Side-chain swaps in a nanobody against a Pseudomonadaceae DNA-binding protein

The target, a DNA-binding protein or one domain of it: MIEDRLRTLVRHIGATKLAEATEIKERQRWQTVATNRKVKARIEDMEELLKAFPQYELWLWRGEVDPANGQVSPGYEQADSNLPNQNAG

The starting nanobody: QVQLVESGGGLVQPGGSLRLSCAASGFTLSTYSNYWVRQAPGKGPEWLSHMKYDGSTIKYTDSVKGRFTISRDNAKNTLYLQMNSLKPDDTAVYYCVAIHDDDTLTYYWGQGTQVTVSS

Predicted structure:
């Protein structure tokens, strides 16, 4: 669901970084979105996040990635950052 | 225990074909988005193809489009990559990756299988 993806994104980016990068300056708003599964997604939250971090637009709305066109997900980015070595199980 | 195991790699001549398999155990592959990634010696990873968890979206990078085909057999919990018209530039270790992006943000990498395309 879109609320789950928004929560995942806010946890991935960080509430402090979102408060600094968006017009929603209340760090506590972002922290509530990140931690409270009962919080409803607001259009404003998504708009402000996507203005600052447009690479997540496709994933937030559709649950899809298109890395060739710069559209990624938090899981994609984490997996890409943690490439296994020859000895990883 | 969760595991992804690739197989089917090997030595093949230019123009040849190989089919890679990625068998998943300990989780249901079709609840995750599934990817094939390769890494050539001295290069960064190249994300080749993926399938959305429900099978509704399949994408390929330009370098393999038309030559490689991703597919999945849910009954066998196995992801496949059919590789045709292989070129020396396709030489790499090939990995499968499963990613669950919703609430848990979970990902698993396979151990990799070597593909070598050489005359």
């Amino acid at each position: 669901m879109i609320e789950d993806r928004l929560r995942t994104l806010v946890r991935h980016i960080g509430a402090t970084k979102l408060a600094e990068a968006t017009e929603i300056k209340e760090r506590q708003r972002w922290q509530t979105v990140a931690t409270n599964r009962k919080v409803k997604a607001r259009i404003e939250d998504m708009e402000e996040l996507l203005k600052a971090f447009p690479q997540y637009e496709l994933w937030l709305w559709r649950g899809e990635v298109d890395p060739a066109n710069g559209q990624v997900s938090p899981g994609y980015e984490q997996a890409d950052s943690n490439l296994p070595n020859q000895n990883a199980g | 225990q969760v595991q992804l195991v690739e197989s089917g790699g090997g030595l093949v001549q230019p123009g040849g074909s190989l089919r890679l398999s990625c068998a998943a155990s300990g989780f249901t592959l079709s609840t995750y988005s599934n990817y094939w990634v390769r890494q050539a010696p001295g290069k960064g990873p190249e994300w080749l193809s993926h399938m959305k968890y429900d099978g509704s979206t399949i994408k390929y990078t330009d370098s393999v489009k038309g030559r490689f085909t991703i597919s999945r057999d849910n009954a066998k919990n196995t992801l496949y990559l059919q590789m045709n018209s292989l070129k020396p530039d396709d030489t790499a270790v090939y990995y499968c990756v499963a990613i669950h992006d919703d609430d848990t943000l979970t990902y698993y990498w396979g151990q990799g299988t070597q593909v070598t395309v050489s005359s």

The target's site comprised a helical patch around Arg5, Thr8 and Arg11, a stretch from Trp59 to Pro67, and a helix from Pro74 to Asp80 with its flanking loops. The nanobody met it with all three complementarity-determining regions (CDRs) and part of its framework. Numbering runs sequentially along each chain, without an antibody scheme. All structures and binding outcomes here were computed, not measured. Each candidate was compared with the parent sequence, the best design up to that point, and every swap was in the binder.

1. The Lys59Ser and Asp101Pro variant, modelled with the target, was seemingly a far weaker binder. No reliable pose emerged. In CDR2, Lys59 had formed a salt bridge with target Asp66; in CDR3, Asp101 had hydrogen-bonded to target Ser73 and the Gly75 backbone. Serine lacks the charge and proline the polar side chain, so either loss could have mattered.

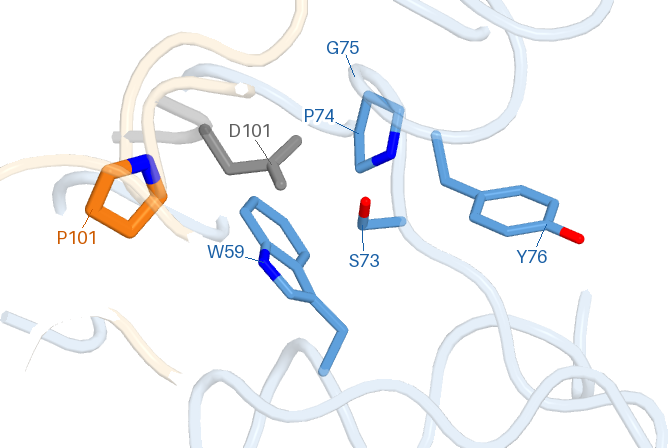
Asp101Pro laid onto the parent's pose near target Trp59, Ser73 and Gly75, with the old side chain gray, the new orange and target residues blue. Only one of the repeated predictions is pictured each time, with dashes for its possible hydrogen bonds; a bond that most other predictions lack is treated as absent in the text.

2. From what the model said, His100Tyr with Asp103Tyr likely enhanced binding. Neither residue at CDR3 position 100 made lasting contact. Tyr103 traded aspartate's salt bridge with target Arg37 for packing against Asp4 and Arg37, and its backbone bonded to Thr8 as well as Arg11. Binder Asp101 and Asp102 gained hydrogen bonds to target Trp59 and the Arg5 backbone, respectively, suggesting a better-seated loop. Both swaps entered the parent sequence.

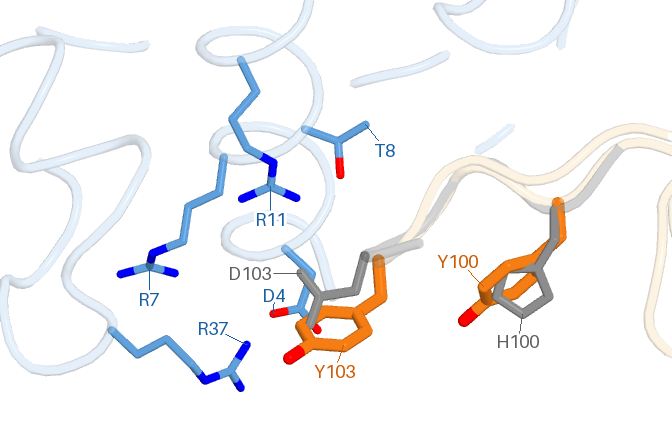
Asp103Tyr and His100Tyr, with target Asp4, Thr8, Arg11 and Arg37.

3. With Tyr35Met and Leu105His, the binder was predicted to bind much less avidly. Tyr35 in CDR1 had rested against target Val65 and Tyr76, and Leu105 in CDR3 against Pro74, Gly75 and Gln78. The model could not place this candidate convincingly, perhaps because a flat ring was lost or a polar one replaced leucine.

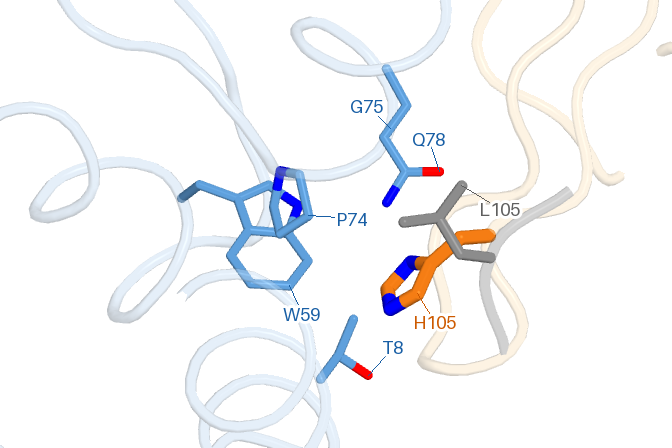
Leu105His laid onto the parent's pose, beside target Pro74, Gly75 and Gln78.

4. The modelled Tyr103Glu and Tyr107Met variant was seemingly much weaker, and its placement was uncertain. Tyr107 in CDR3 had packed against target Gln78, Ala79 and Asn82 and hydrogen-bonded to Asn82, a dual role that methionine suits poorly. Glu103 may also have been repelled by target Asp4.

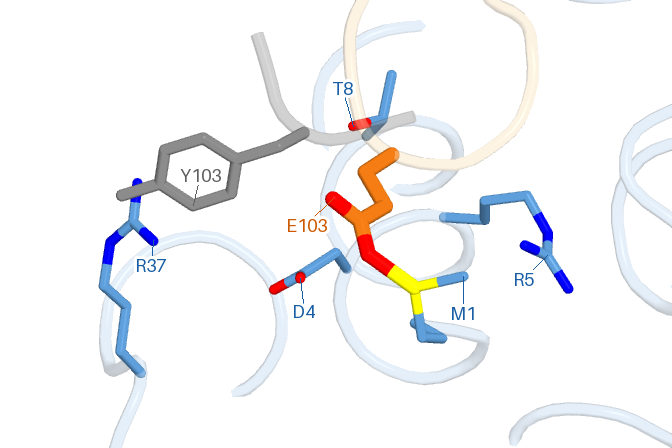
Tyr103Glu, with target Asp4, Thr8 and Arg37.

5. According to the model, Ile99Phe with Asp101His likely diminished binding greatly. The nanobody adopted a different pose. In CDR3, Ile99 had lain against target Gly75 and Tyr76, whereas Phe99 met Pro54 and Glu57. His101 only grazed target Glu57, Asn69 and Gln71, with aspartate's hydrogen bonds gone. The rings may have been too bulky for the original seat.

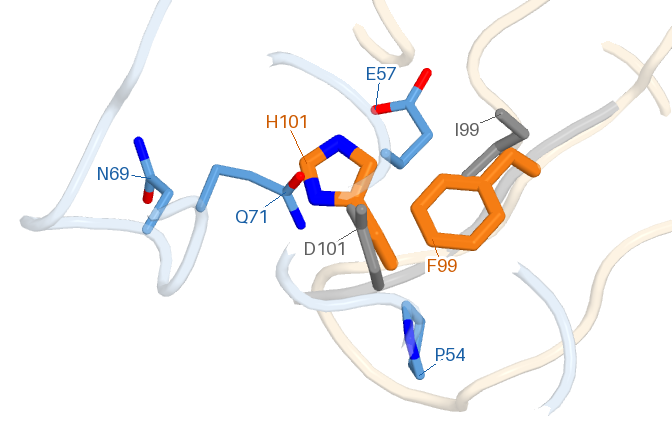
Asp101His and Ile99Phe near target Pro54, Glu57, Asn69 and Gln71, with the old binder laid onto the new pose.

6. With Tyr35Ser and Ile99Trp, the binder was expected to hold the target far less avidly. No trustworthy complex resulted. Both original residues had touched target Tyr76; serine probably left a gap there, while tryptophan may have crowded Gly75.

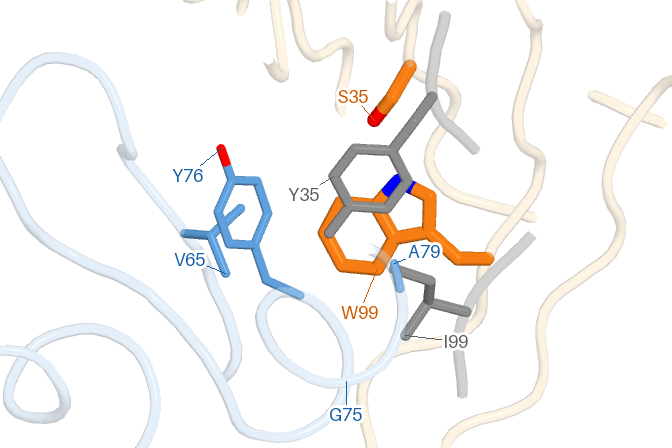
Ile99Trp and Tyr35Ser, with target Val65, Gly75 and Tyr76.

7. In modelling, the Lys59Tyr and Tyr107Asp variant was seemingly a far weaker binder, with no dependable pose. Tyrosine could not reproduce the Lys59 salt bridge to target Asp66, and aspartate offered little of the surface that Tyr107 had laid over target Gln78 and Ala79.

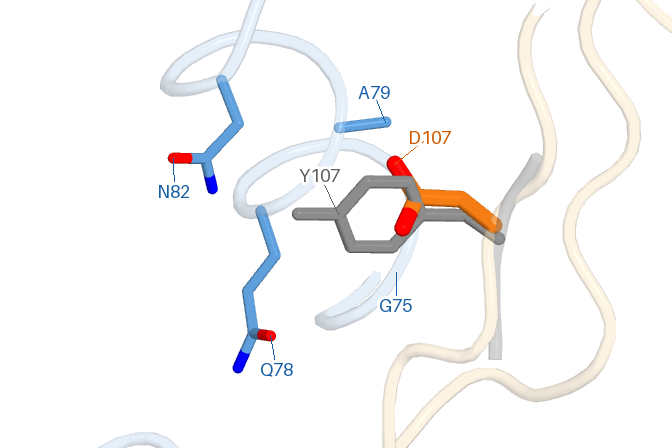
Tyr107Asp laid onto the parent's pose, beside target Gln78, Ala79 and Asn82.

8. The model indicated that Asp101Glu with Tyr103Asp likely reduced binding sharply. Glu101 kept the hydrogen bonds to target Ser73 and Gly75 but lost that to Trp59. Asp103 bonded to target Arg7 and Thr8, giving up tyrosine's packing. Binder Tyr35, His50 and Lys52 also lost contacts, so the changes may have nudged the whole nanobody.

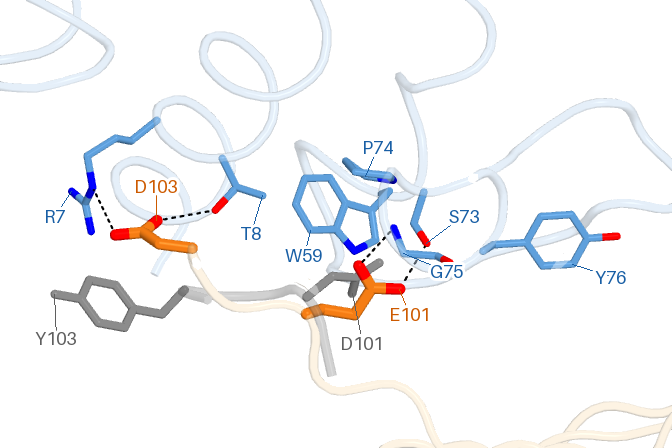
Asp101Glu and Tyr103Asp, with target Arg7, Thr8, Trp59, Ser73 and Gly75.

9. With Tyr103Asp and Leu105Ile, the binder was predicted to bind less avidly. Asp103 formed salt bridges with target Arg7 and Arg37 but sat near the like-charged Asp4, which plausibly offset them. Ile105 kept target Pro74 and Gln78 and exchanged Gly75 for Thr8. Binder Asp101 lost its hydrogen bond to target Trp59, and the Asp102 backbone switched from target Arg5 to Thr8.

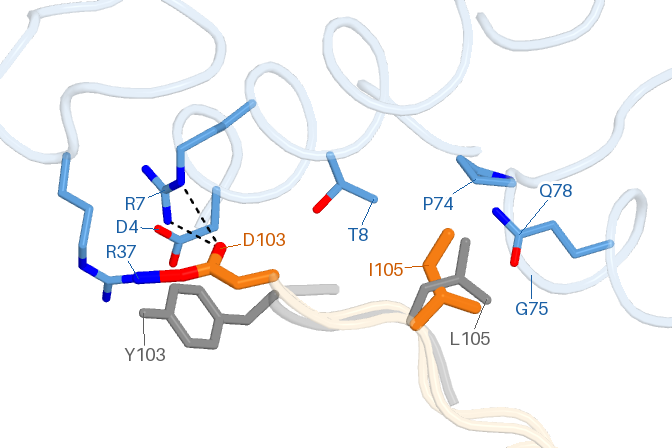
Leu105Ile and Tyr103Asp, with target Asp4, Arg7, Thr8, Arg37 and Pro74.

10. The computed Tyr103Asp and Leu105Met variant was seemingly far weaker and found no settled pose. It differed from candidate 9 only at position 105, suggesting that flexible methionine suited the patch by target Pro74 and Gln78 less well than branched isoleucine.

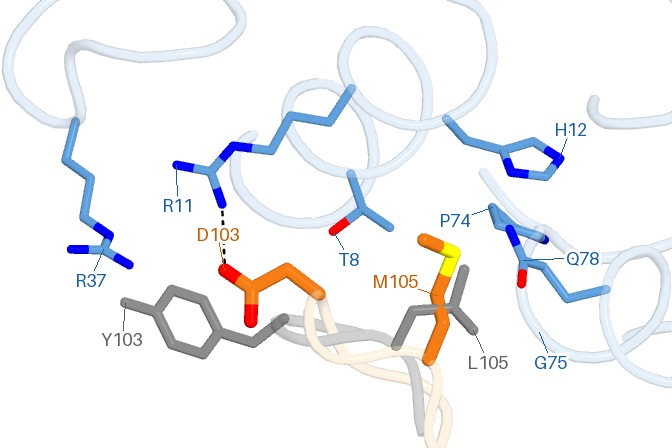
Leu105Met and Tyr103Asp, with target Thr8, Arg37, Pro74 and Gln78.

11. From what the model said, Ile99Thr with Asp102Gln likely diminished binding severely. No clear pose formed. Threonine offered less nonpolar surface to target Gly75 and Tyr76. Asp102 in CDR3 had packed against target Arg5 and paired with its backbone; glutamine could retain that pairing, but removed a charge near the arginine.

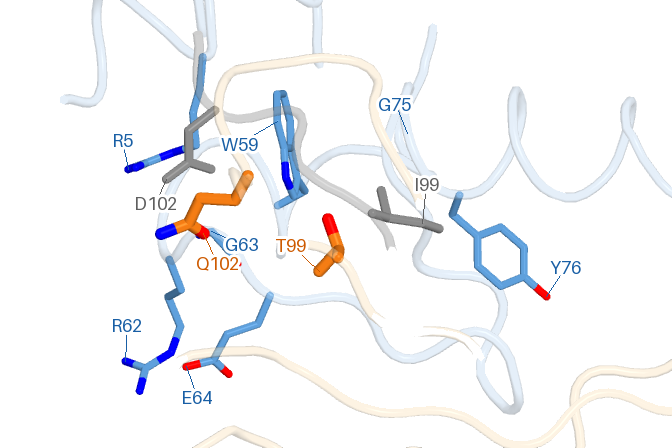
Asp102Gln and Ile99Thr, with target Arg5, Gly75 and Tyr76.

12. With His50Ile and Asp102Trp, predicted binding was much less avid and the docking unreliable. His50 in CDR2 had packed against target Val65 and hydrogen-bonded to its backbone, which isoleucine's side chain cannot do. Tryptophan may have been too large beside target Arg5.

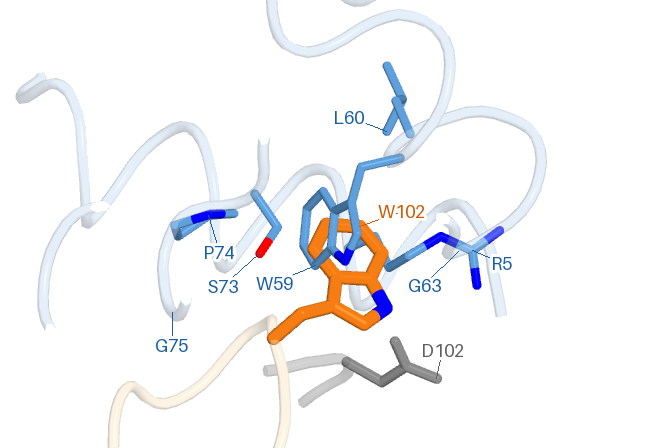
Asp102Trp laid onto the parent's pose, near target Arg5 and Trp59.

13. The Lys52Leu and Val97Leu variant was, in the model, seemingly a much weaker binder without a credible pose. Lys52 in CDR2 had bonded to the target's Arg62 backbone and formed a salt bridge with Glu64, both beyond leucine. Val97, at the base of CDR3, had merely brushed target Ala79, although added bulk there might also have hurt.

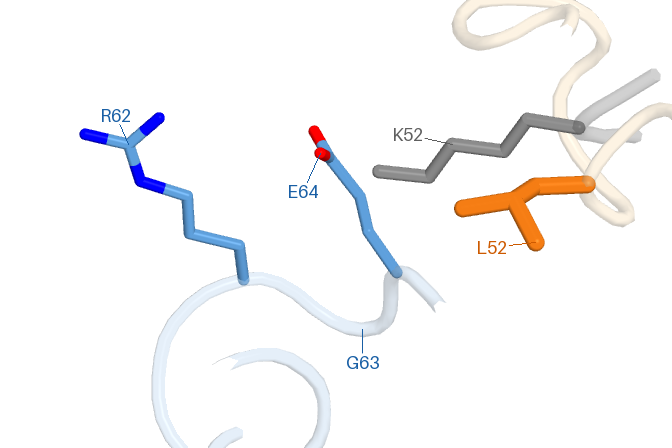
Lys52Leu, with target Arg62, Gly63 and Glu64.

14. By the model's account, Asp101Asn with Tyr107Arg likely weakened binding greatly, leaving the pose unresolved. Asparagine kept aspartate's size but replaced an acceptor oxygen with a donor group, possibly upsetting the bonds to target Trp59, Ser73 and Gly75. Arginine removed the aromatic face against target Gln78 and Ala79.

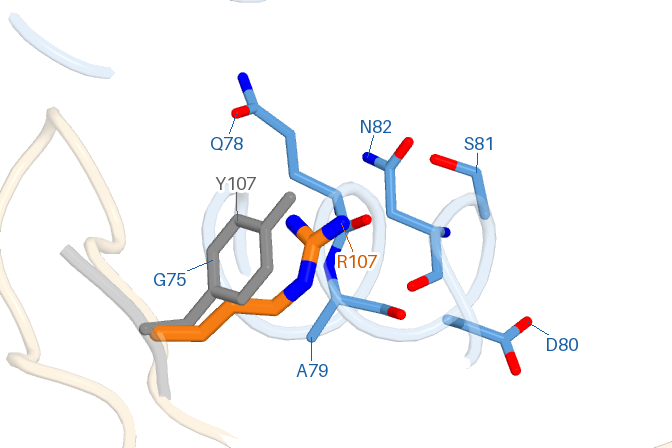
Tyr107Arg laid onto the parent's pose, beside target Gln78, Ala79 and Asn82.

15. With Tyr103Arg and Leu105Ile, the binder was predicted to bind more avidly. Arg103 lost the packing against target Arg37 but added a salt bridge with Asp4, keeping the backbone bonds to Thr8 and Arg11. Ile105 touched target Thr8, Pro74 and Gln78, and the binder's Asp102 backbone also bonded to Thr8. Candidate 9 differed only by having Asp103, so arginine was favored there, probably because it complemented Asp4. Both swaps entered the parent sequence.

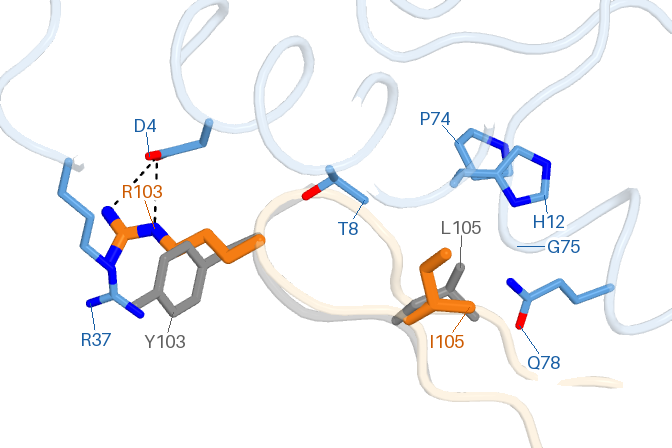
Tyr103Arg and Leu105Ile, with target Asp4, Thr8, Pro74 and Gln78.

16. The modelled Thr57Trp and Thr104Asn variant was seemingly little different as a binder. In CDR2, Trp57 replaced a hydrogen bond to target Glu64 with packing against Leu58 and Glu64 and a bond to the Val65 backbone, perhaps an even trade. CDR3 position 104 only skimmed the target before and after. Neither swap was kept.

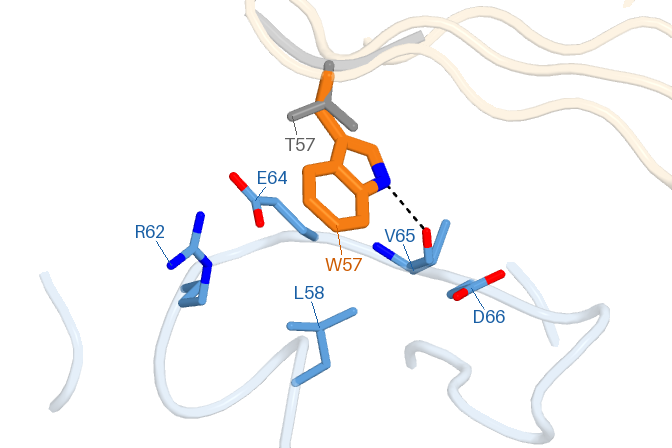
Thr57Trp, with target Leu58, Glu64 and Val65.

17. From what the model said, Ile99Leu with Asp102Asn likely diminished binding greatly. No firm pose remained. Ile99 had fitted against target Gly75, Tyr76 and Ala79, and Asp102 had bonded through its backbone to target Arg5 and Thr8. These contacts do not readily explain so large an effect from such conservative swaps.

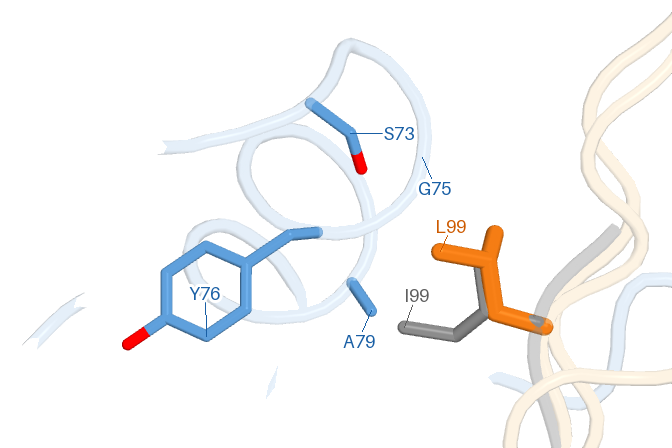
Ile99Leu laid onto the parent's pose, beside target Gly75, Tyr76 and Ala79.

The best design overall was candidate 15, carrying His100Tyr, Asp103Arg and Leu105Ile relative to the start. It was predicted to bind far better than the starting nanobody, with a confidently modelled interface.

Its sequence: QVQLVESGGGLVQPGGSLRLSCAASGFTLSTYSNYWVRQAPGKGPEWLSHMKYDGSTIKYTDSVKGRFTISRDNAKNTLYLQMNSLKPDDTAVYYCVAIYDDRTITYYWGQGTQVTVSS

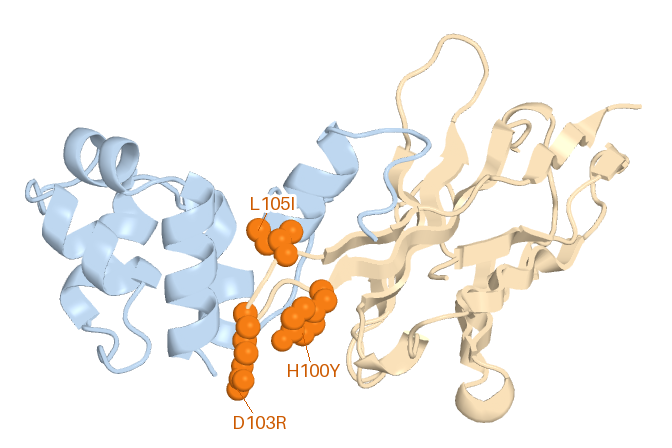
The final complex, with the target pale blue, the binder pale orange and side chains differing from the start as orange spheres.

For this target, the predictions favored nonpolar and aromatic cover along the Pro74 helix and its adjoining loop, from binder Tyr35, Ile99, Ile105 and Tyr107 and framework Trp47 and Trp109, the last two never varied. They favored polar partners for the target's Arg62 to Val65 stretch, namely binder His50 and Lys52, and a short acidic Asp101 facing target Trp59, Ser73 and Gly75. At the target's first helix, they favored backbone hydrogen bonds from binder Asp102 and Arg103, with a positive side chain facing target Asp4. Binder positions 57 and 104 appeared tolerant.

The predictions disfavored acid at binder position 103, methionine at 105, removal of the tyrosines at 35 and 107, and even modest changes at 99, 101 and 102. Because swaps came in pairs, most of these cautions remain inferences about individual positions.